Reading a minibinder's interface with a cyclophilin-like protein

The target is a cyclophilin-like domain-containing protein, possibly just one domain of it: MKIRIKDNSVRFRLTRSEVEEFGNTGHYASHTEFNGSKFGYALQVQDGISELQAGFTDNTITLYVPINLAEEWANTDKVGLANSYTLNSGKPLLLLLEKDFVCLDERSEDESDNYPNPKATIHE

The starting design is a 66-residue minibinder: GVSQEDIDELIRLMRLLPELRAELARAIRAAGKSSEQEIQQLASRIIVVQRRIVKSIERMLEKARQ

Structure prediction before any mutation:
């Protein structure tokens, strides 16, 4: 499972088998191990919420997914879920849950401030 | 017809459900204010697994009709 943290945002990306596991069981977790600690990131179905929420406890970022949205996302061609969650500070936290596609297509993100690809050489 | 993959998935979910129920029972017995989130999350997982089991049975019945 992939996680991206960029500015005040968190994105989860799952492969097909990981989406199936999450859709069937309501849970999927991974971690990165360090000396003496682990950093966790998990998906968890949650009743009583209407959109994506997130928490950070016990060295783990957990994305909470409404049960019905999790079932729809896992069982259809829906690529992802996304919403902004307003923190108690008033700051928005952008949350994204996406399927990981093996593709050479352009990203949906803005690349205008990126360095040119050093391997994109045209001579002919 | 009903595939072996359909059967294996159903058996796996049927084995998972009592494990989640046992975890929920332990969380309830240990319940203080800090365990309320855990109880709700386990209950939510049980709902998802139960719905998936029912859906799998319905598909198998549909595939088995003549």
């Amino acid at each position: 499972m992939k996680i991206r943290i960029k500015d005040n945002s968190v994105r989860f990306r799952l492969t097909r088998s990981e989406v199936e596991e999450f859709g069937n069981t309501g849970h999927y977790a991974s971690h990165t191990e360090f000396n003496g600690s682990k950093f966790g990131y998990a998906l968890q179905v949650q009743d009583g919420i209407s959109e994506l929420q997130a928490g950070f406890t016990d060295n783990t970022i957990t994305l909470y997914v409404p049960i019905n949205l999790a079932e729809e996302w896992a069982n259809t061609d829906k690529v992802g879920l996304a919403n902004s969650y307003t923190l108690n500070s008033g700051k928005p936290l952008l949350l994204l849950l996406e399927k990981d596609f093996v593709c050479l297509d352009e990203r949906s993100e803005d690349e205008s401030d990126n360095y040119p690809n050093p391997k994109a050489t045209i001579h002919e | 017809g009903v595939s072996q993959e359909d059967i294996d998935e159903l058996i796996r979910l049927m084995r998972l459900l009592p494990e989640l129920r046992a975890e929920l029972a332990r969380a309830i017995r240990a319940a203080g204010k800090s365990s309320e989130q855990e109880i709700q999350q386990l209950a939510s997982r049980i709902i998802v697994v139960q719905r998936r089991i029912v859906k799998s049975i319905e598909r198998m019945l549909e595939k088995a009709r003549q």

The site takes in a target helix bearing Glu21, Asn24 and Thr25, strands bearing His27, Gln44, Val45, Gln46 and Tyr64, loop residues Gly26 and Asp47, and a helical stretch with Ile67, Asn68 and Glu71. Two binder helices lie against it. All structures and outcomes here are computed rather than measured, so each verdict on binding is a prediction.

Each round makes a mutation in the parent sequence, meaning the best design so far. Target residues are labelled as such, and all others belong to the binder.

Round 1. Q: Arg12, on the first helix, forms a salt bridge with target Glu21. How does predicted affinity change with glutamate in place of Arg12? A: It holds steady, and the parent sequence stays. Glu12 finds no lasting partner, while Glu5 and Glu9 come near the like-charged target Glu20. The salt bridge appears to be dispensable.

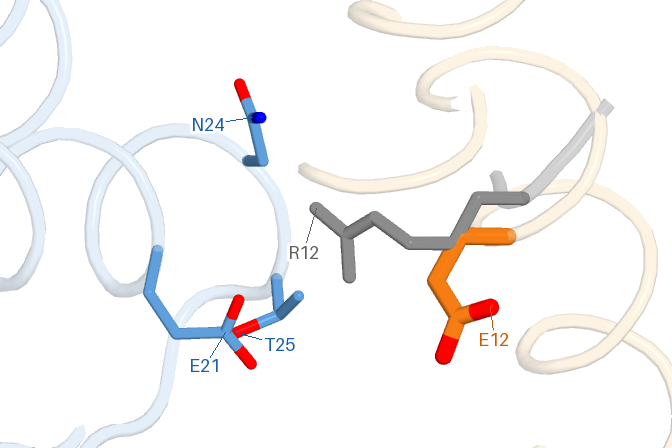
Glutamate (orange) in place of Arg12 (gray), with target Glu21, Asn24 and Thr25 in blue. In every panel, a dashed line is a polar contact in that particular model; the text counts only contacts that most of the models share.

Round 2. Q: Arg52, on the second helix, lies against target Asn24 and hydrogen-bonds to it. What comes of aspartate in place of Arg52? A: A large reduction in predicted binding. The variant cannot be placed reliably on the target, so its contacts are unknown. Aspartate may be too short, or its negative charge unwelcome.

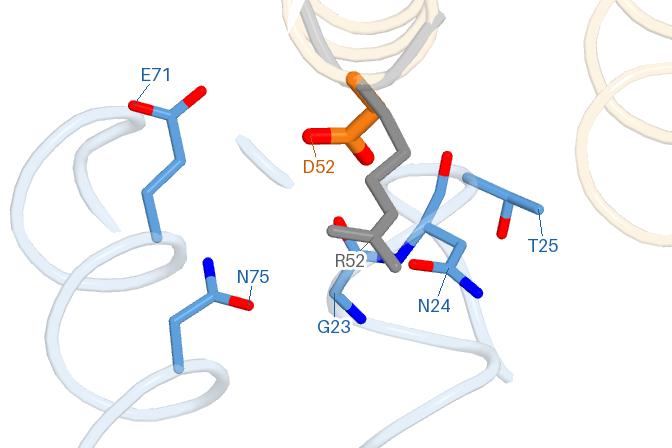
Aspartate in place of Arg52, overlaid on the parent's pose, with target Asn24, Thr25 and Glu71.

Round 3. Q: Can you tell me whether glutamine in place of Arg52, at that same contact with target Asn24, improves affinity? A: No, predicted affinity is steady, and arginine stays. Gln52 rests against target Gly23 and Asn24 without the hydrogen bond, and Arg45 loses its bond to the backbone of target Thr25. A flexible polar side chain that covers this spot seems sufficient.

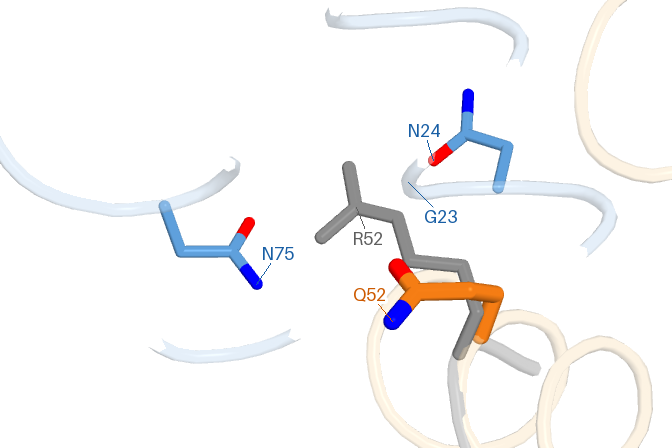
Glutamine in place of Arg52, with target Gly23, Asn24 and Asn75.

Round 4. Q: Gln41, on the second helix, touches target Gln44 and makes a backbone hydrogen bond to it. Does glutamate in place of Gln41 make a better binder than the parent sequence? A: Yes, it is predicted to be far better, and it becomes the parent sequence. Glu41 keeps those contacts and also meets target Tyr64, hydrogen-bonding to it, although Arg45 lets go of the target Thr25 backbone. A carboxylate is a good acceptor for a tyrosine hydroxyl, which probably explains the gain.

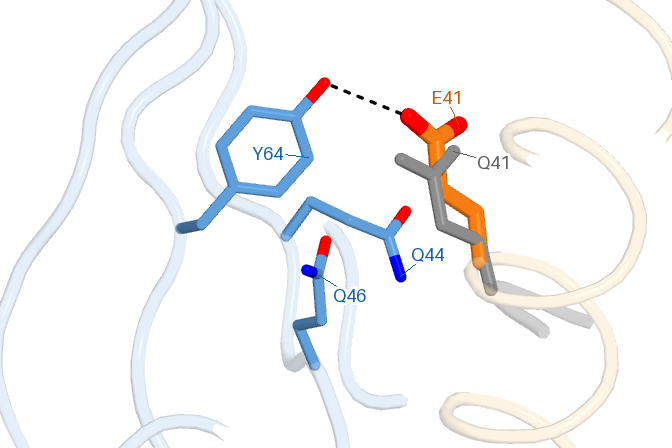
Glutamate in place of Gln41, with target Gln44, Gln46 and Tyr64.

Round 5. Q: Arg45, one turn along, lies across target His27 and Gln44. How would you describe the impact of glutamine in place of Arg45? A: Negative, by prediction. Gln45 touches the same residues, and Gln37 now meets target Tyr64, so the contacts do not explain the loss. Arginine's length or charge may matter.

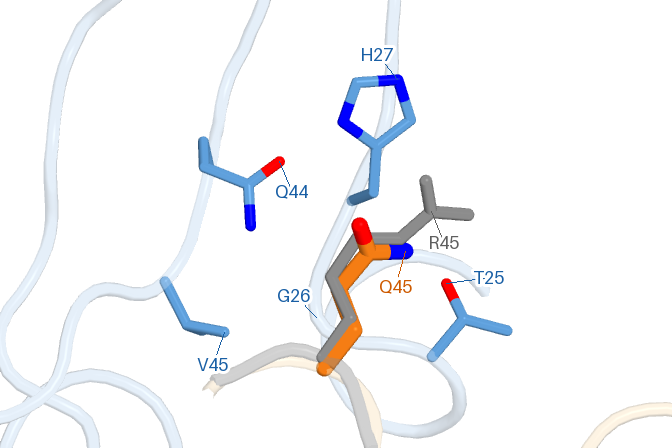
Glutamine in place of Arg45, with target Thr25, His27 and Gln44.

Round 6. Q: Glu9, on the first helix, hydrogen-bonds to target Asn24. What happens to predicted affinity with histidine in place of Glu9? A: It stays about level, and the mutation is not kept. His9 leans on target Asn24 without the bond, and Val48 loses touch with target Thr25. That hydrogen bond looks optional when another polar residue maintains the contact.

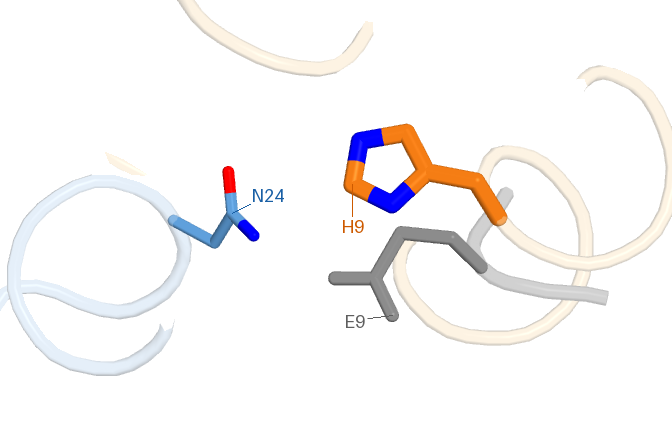
Histidine in place of Glu9, with target Asn24.

Round 7. Q: Return to the salt bridge with target Glu21. What is the binding outcome of tyrosine in place of Arg12? A: No meaningful shift is predicted, so arginine remains. Tyr12 hydrogen-bonds to target Glu21 and lies against both it and target Thr25. With glutamate also tolerated, this position seems to contribute little, even when it adds contacts.

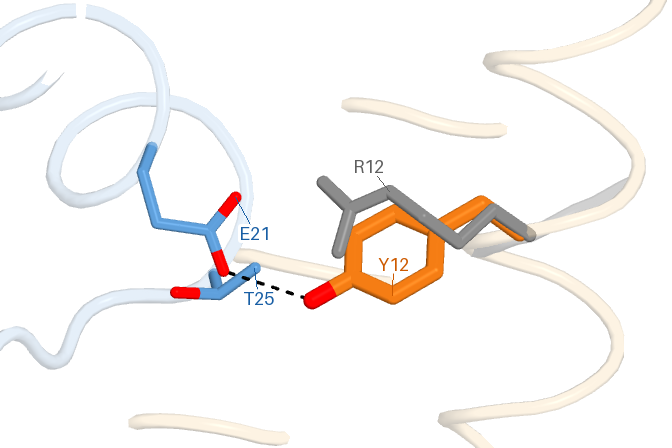
Tyrosine in place of Arg12, with target Glu21 and Thr25.

Round 8. Q: Arg52 still covers and hydrogen-bonds to target Asn24. Would you say tyrosine in place of Arg52 improves affinity? A: No, predicted affinity drops sharply. The binder adopts a different pose, with Tyr52 against target Asn24, Thr25, Gly26 and Val45 and hydrogen-bonded to target Glu71. The rigid ring probably does not fit the original arrangement, and its new contacts do not compensate.

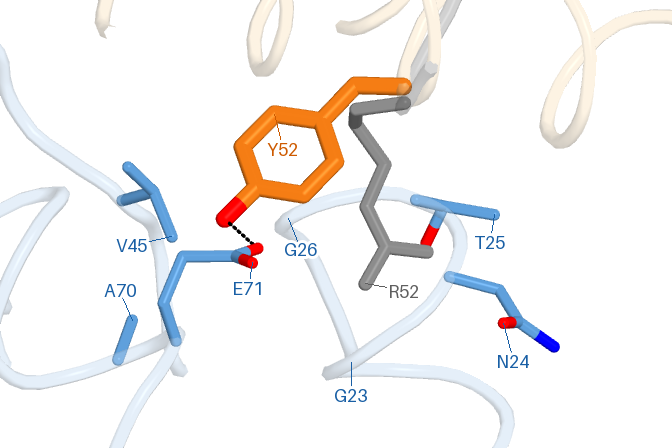
Tyrosine in place of Arg52, with the parent overlaid on the variant's pose, beside target Asn24, Val45 and Glu71.

Round 9. Q: Ser44, on the second helix, nestles against target Val45 and Gln46 and hydrogen-bonds to the backbone of target Asp47. Is the version with valine in place of Ser44 the better binder? A: No, it is predicted to be poorer. Val44 retains only target Val45, and packing is lost between Glu41 and target Tyr64, Ile47 and target Ile67, and Val48 and target Val45. Valine has no hydroxyl, and its branching may push the helix outward.

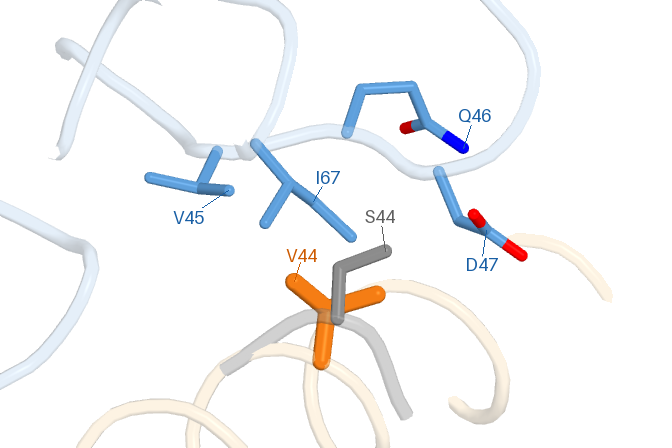
Valine in place of Ser44, with target Val45, Gln46, Asp47 and Ile67.

Round 10. Q: Lys55, farther along the second helix, forms a salt bridge with target Glu71. What impact do you expect from arginine in place of Lys55? A: Negligible, as modelled, and lysine stays. Arg55 only grazes target Glu71, and Val48 parts from target Thr25. This salt bridge also seems to count for little.

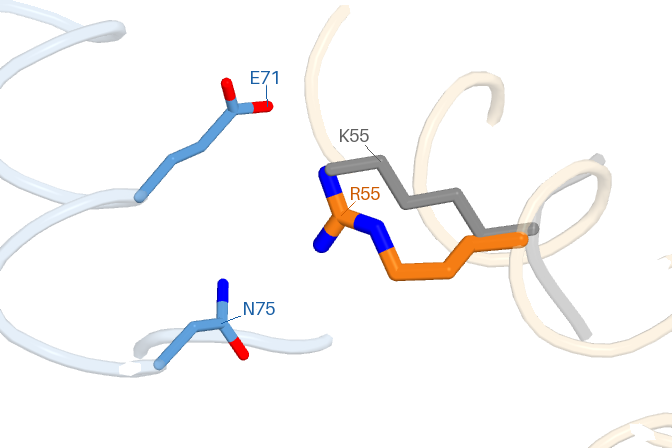
Arginine in place of Lys55, with target Glu71 and Asn75.

Round 11. Q: Val49, on the second helix, sits against target Thr25. How does predicted affinity respond to asparagine in place of Val49? A: It falls steeply. Asn49 merely brushes target Asn24, and Val48 also leaves target Thr25, though Arg45 gains contact with target Gly26. The threonine's methyl group likely prefers a nonpolar neighbour to an amide.

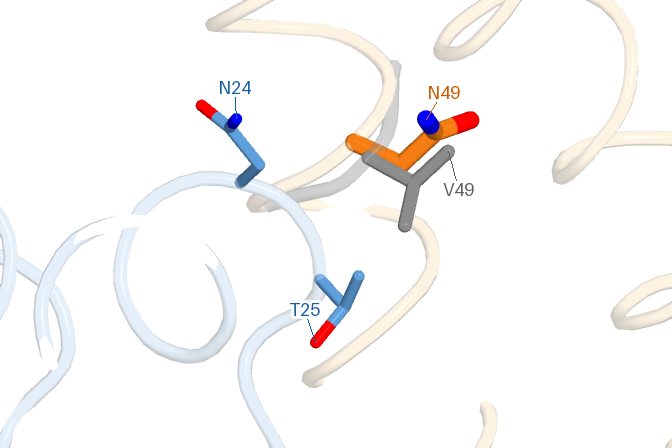
Asparagine in place of Val49, with target Asn24 and Thr25.

Round 12. Q: Arg45 spans target His27 and Gln44. What is the outcome of phenylalanine in place of Arg45? A: A large reduction in predicted binding, with no dependable placement from which to read contacts. Since glutamine also falls short, the position may need arginine's combination of reach, flexibility and charge.

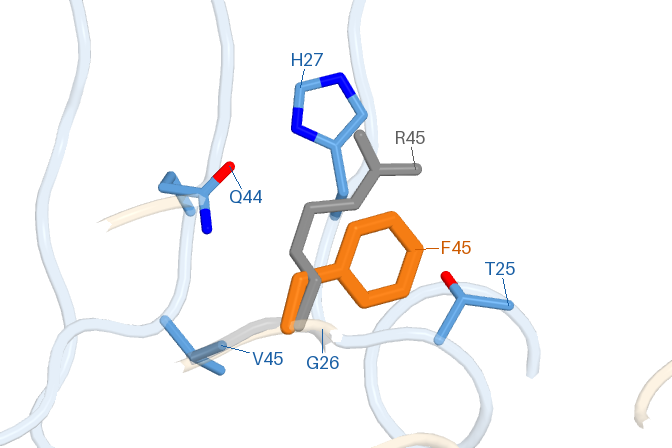
Phenylalanine in place of Arg45, overlaid on the parent's pose, with target Thr25, His27 and Gln44.

Round 13. Q: Recall the hydrogen bond between Glu9 and target Asn24. Does phenylalanine in place of Glu9 improve affinity? A: No, predicted affinity drops a long way. Phe9 makes no stable contact. Ile47 picks up target Asp47, but Arg12 loses target Glu21, Leu13 loses target Asn24, and Val48 loses target Ile67. Histidine is tolerated, so the trouble may be a larger ring with no polar atoms.

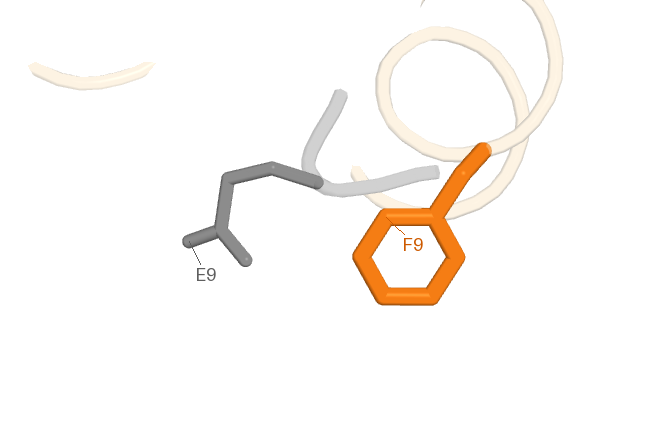
Phenylalanine in place of Glu9, with the parent overlaid on the variant's pose and no target residue near enough to draw.

Round 14. Q: Ser44 sits by target Val45 and Gln46, bonded to the target Asp47 backbone. Does aspartate in place of Ser44 beat the parent sequence? A: No, it is predicted to bind far more poorly. Asp44 keeps those contacts and presses on target Asp47 and Ile67, bringing two negative charges together. Repulsion is the likely cost, and with valine also unfavorable, space may be tight.

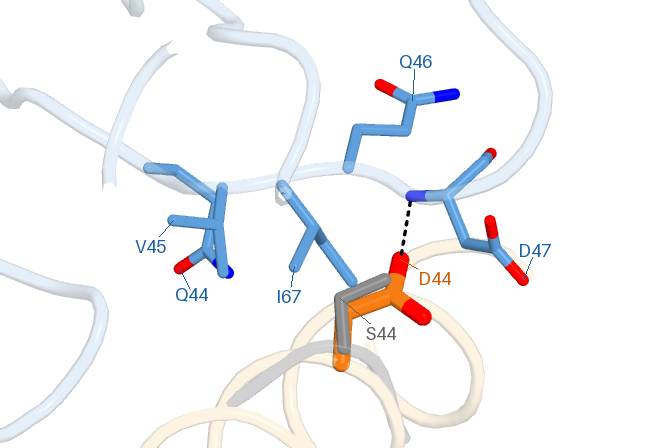
Aspartate in place of Ser44, with target Val45, Gln46, Asp47 and Ile67.

Round 15. Q: Leu16, on the first helix, rests on target Thr25. How would you judge the impact of glutamate in place of Leu16? A: Strongly negative, according to the prediction. No trustworthy bound arrangement emerges. Plausibly, putting a charge into a nonpolar contact costs too much, because the carboxylate must shed water.

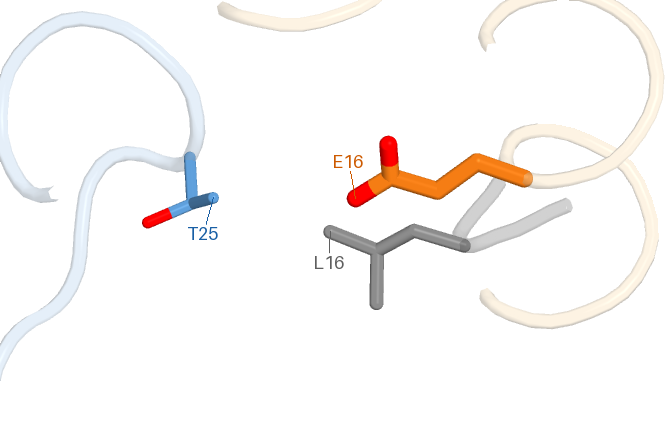
Glutamate in place of Leu16, with target Thr25.

Round 16. Q: Consider again Arg52 and its partner, target Asn24. Where does predicted affinity go with lysine in place of Arg52? A: It holds steady, and the parent sequence is unchanged. Lys52 reproduces both the packing and the hydrogen bond. Arginine, glutamine and lysine are all fairly long, flexible and polar, which probably separates them from aspartate and tyrosine.

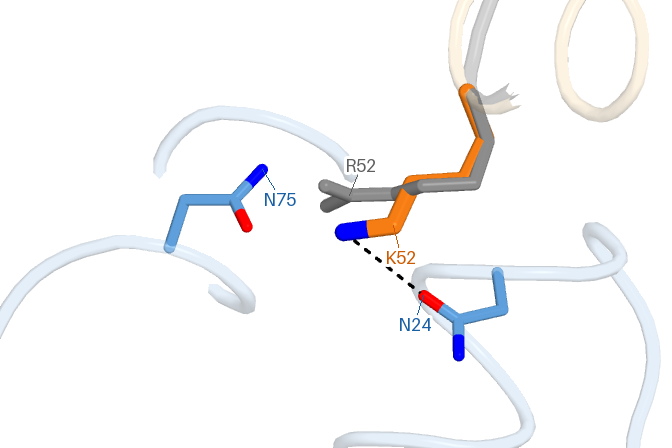
Lysine in place of Arg52, with target Asn24 and Asn75.

Round 17. Q: Glu38, on the second helix, has no persistent contact with the target. What comes of arginine in place of Glu38? A: An improvement in predicted binding, and the mutation joins Glu41 in the parent sequence. Arg38 has no lasting contact either. However, Gln37 now lies on target Tyr64, and Arg45 touches target Gly26 and regains its bond to the target Thr25 backbone, while Val48 loses that threonine. The effect seems indirect, perhaps acting through overall charge or the positioning of neighbours.

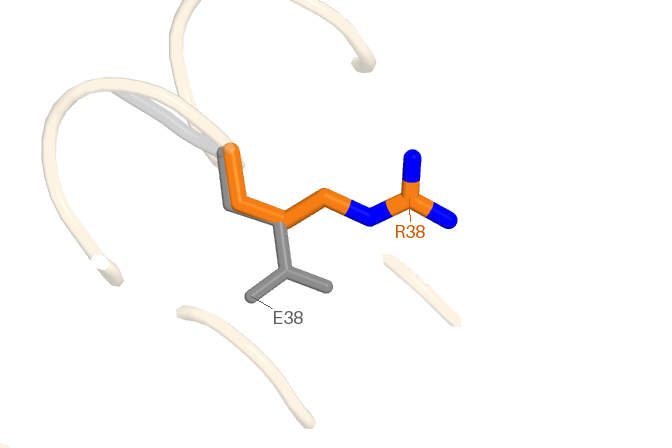
Arginine in place of Glu38, with no target residue near enough to draw.

Round 18. Q: Leu16 still lies against target Thr25. Can you say whether asparagine in place of Leu16 improves affinity? A: No, predicted affinity drops greatly. Asn16 hardly reaches the threonine. Arg12 loses its salt bridge and Arg45 its bond to the target backbone, although Arg52 gains contact with target Gly23 and a hydrogen bond to target Asn75. Neutral and charged polar replacements both fare badly, suggesting that leucine's nonpolar bulk is what matters.

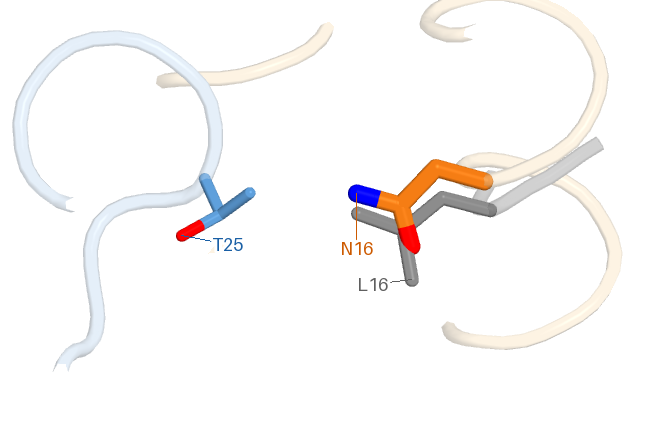
Asparagine in place of Leu16, with target Thr25.

Round 19. Q: Gln37, on the second helix, hydrogen-bonds to target Gln46 and Tyr64 and leans on that tyrosine. Is the design with glutamate in place of Gln37 a better binder than its parent? A: No, it is predicted to be much poorer. Glu37 holds no stable contact, and Arg45 comes away from target Gly26. Glutamine can donate hydrogen bonds whereas glutamate only accepts them, which may be why the swap that helps at position 41 hurts here.

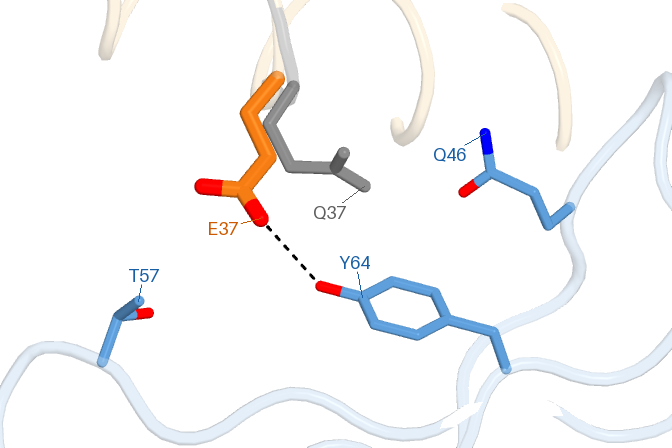
Glutamate in place of Gln37, with target Gln46, Thr57 and Tyr64.

The best design carries glutamate in place of Gln41 and arginine in place of Glu38. Its interface is modelled with confidence, and it is predicted to bind far better than the starting design.

Its sequence is: GVSQEDIDELIRLMRLLPELRAELARAIRAAGKSSEQRIQELASRIIVVQRRIVKSIERMLEKARQ

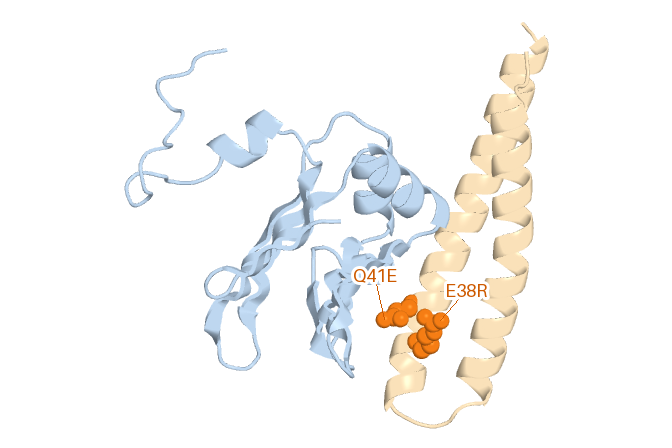
The final complex, with the target in pale blue, the binder in pale orange, and Arg38 and Glu41 as orange spheres.

What, then, does this target want from a binder? The predictions favor nonpolar cover for target Thr25, supplied by Leu16 and Val49. Around target Gln46 and Tyr64 they favor matched hydrogen-bonding groups, an amide at binder position 37 and a carboxylate at 41. They prefer a small serine at 44 against the target Asp47 backbone, arginine at 45 across target His27 and Gln44, and a long, flexible polar residue at 52 beside target Asn24. Arginine also does better than glutamate at 38, despite lacking a steady partner.

Binder positions 12 and 55 tolerate the replacements tried. Leu13, Ile47, Val48 and Arg51 also contact the target, but their importance is untested. The predictions argue against polar residues at 16 and 49, acids at 37, 44 and 52, valine at 44, glutamine or phenylalanine at 45, phenylalanine at 9, and tyrosine at 52.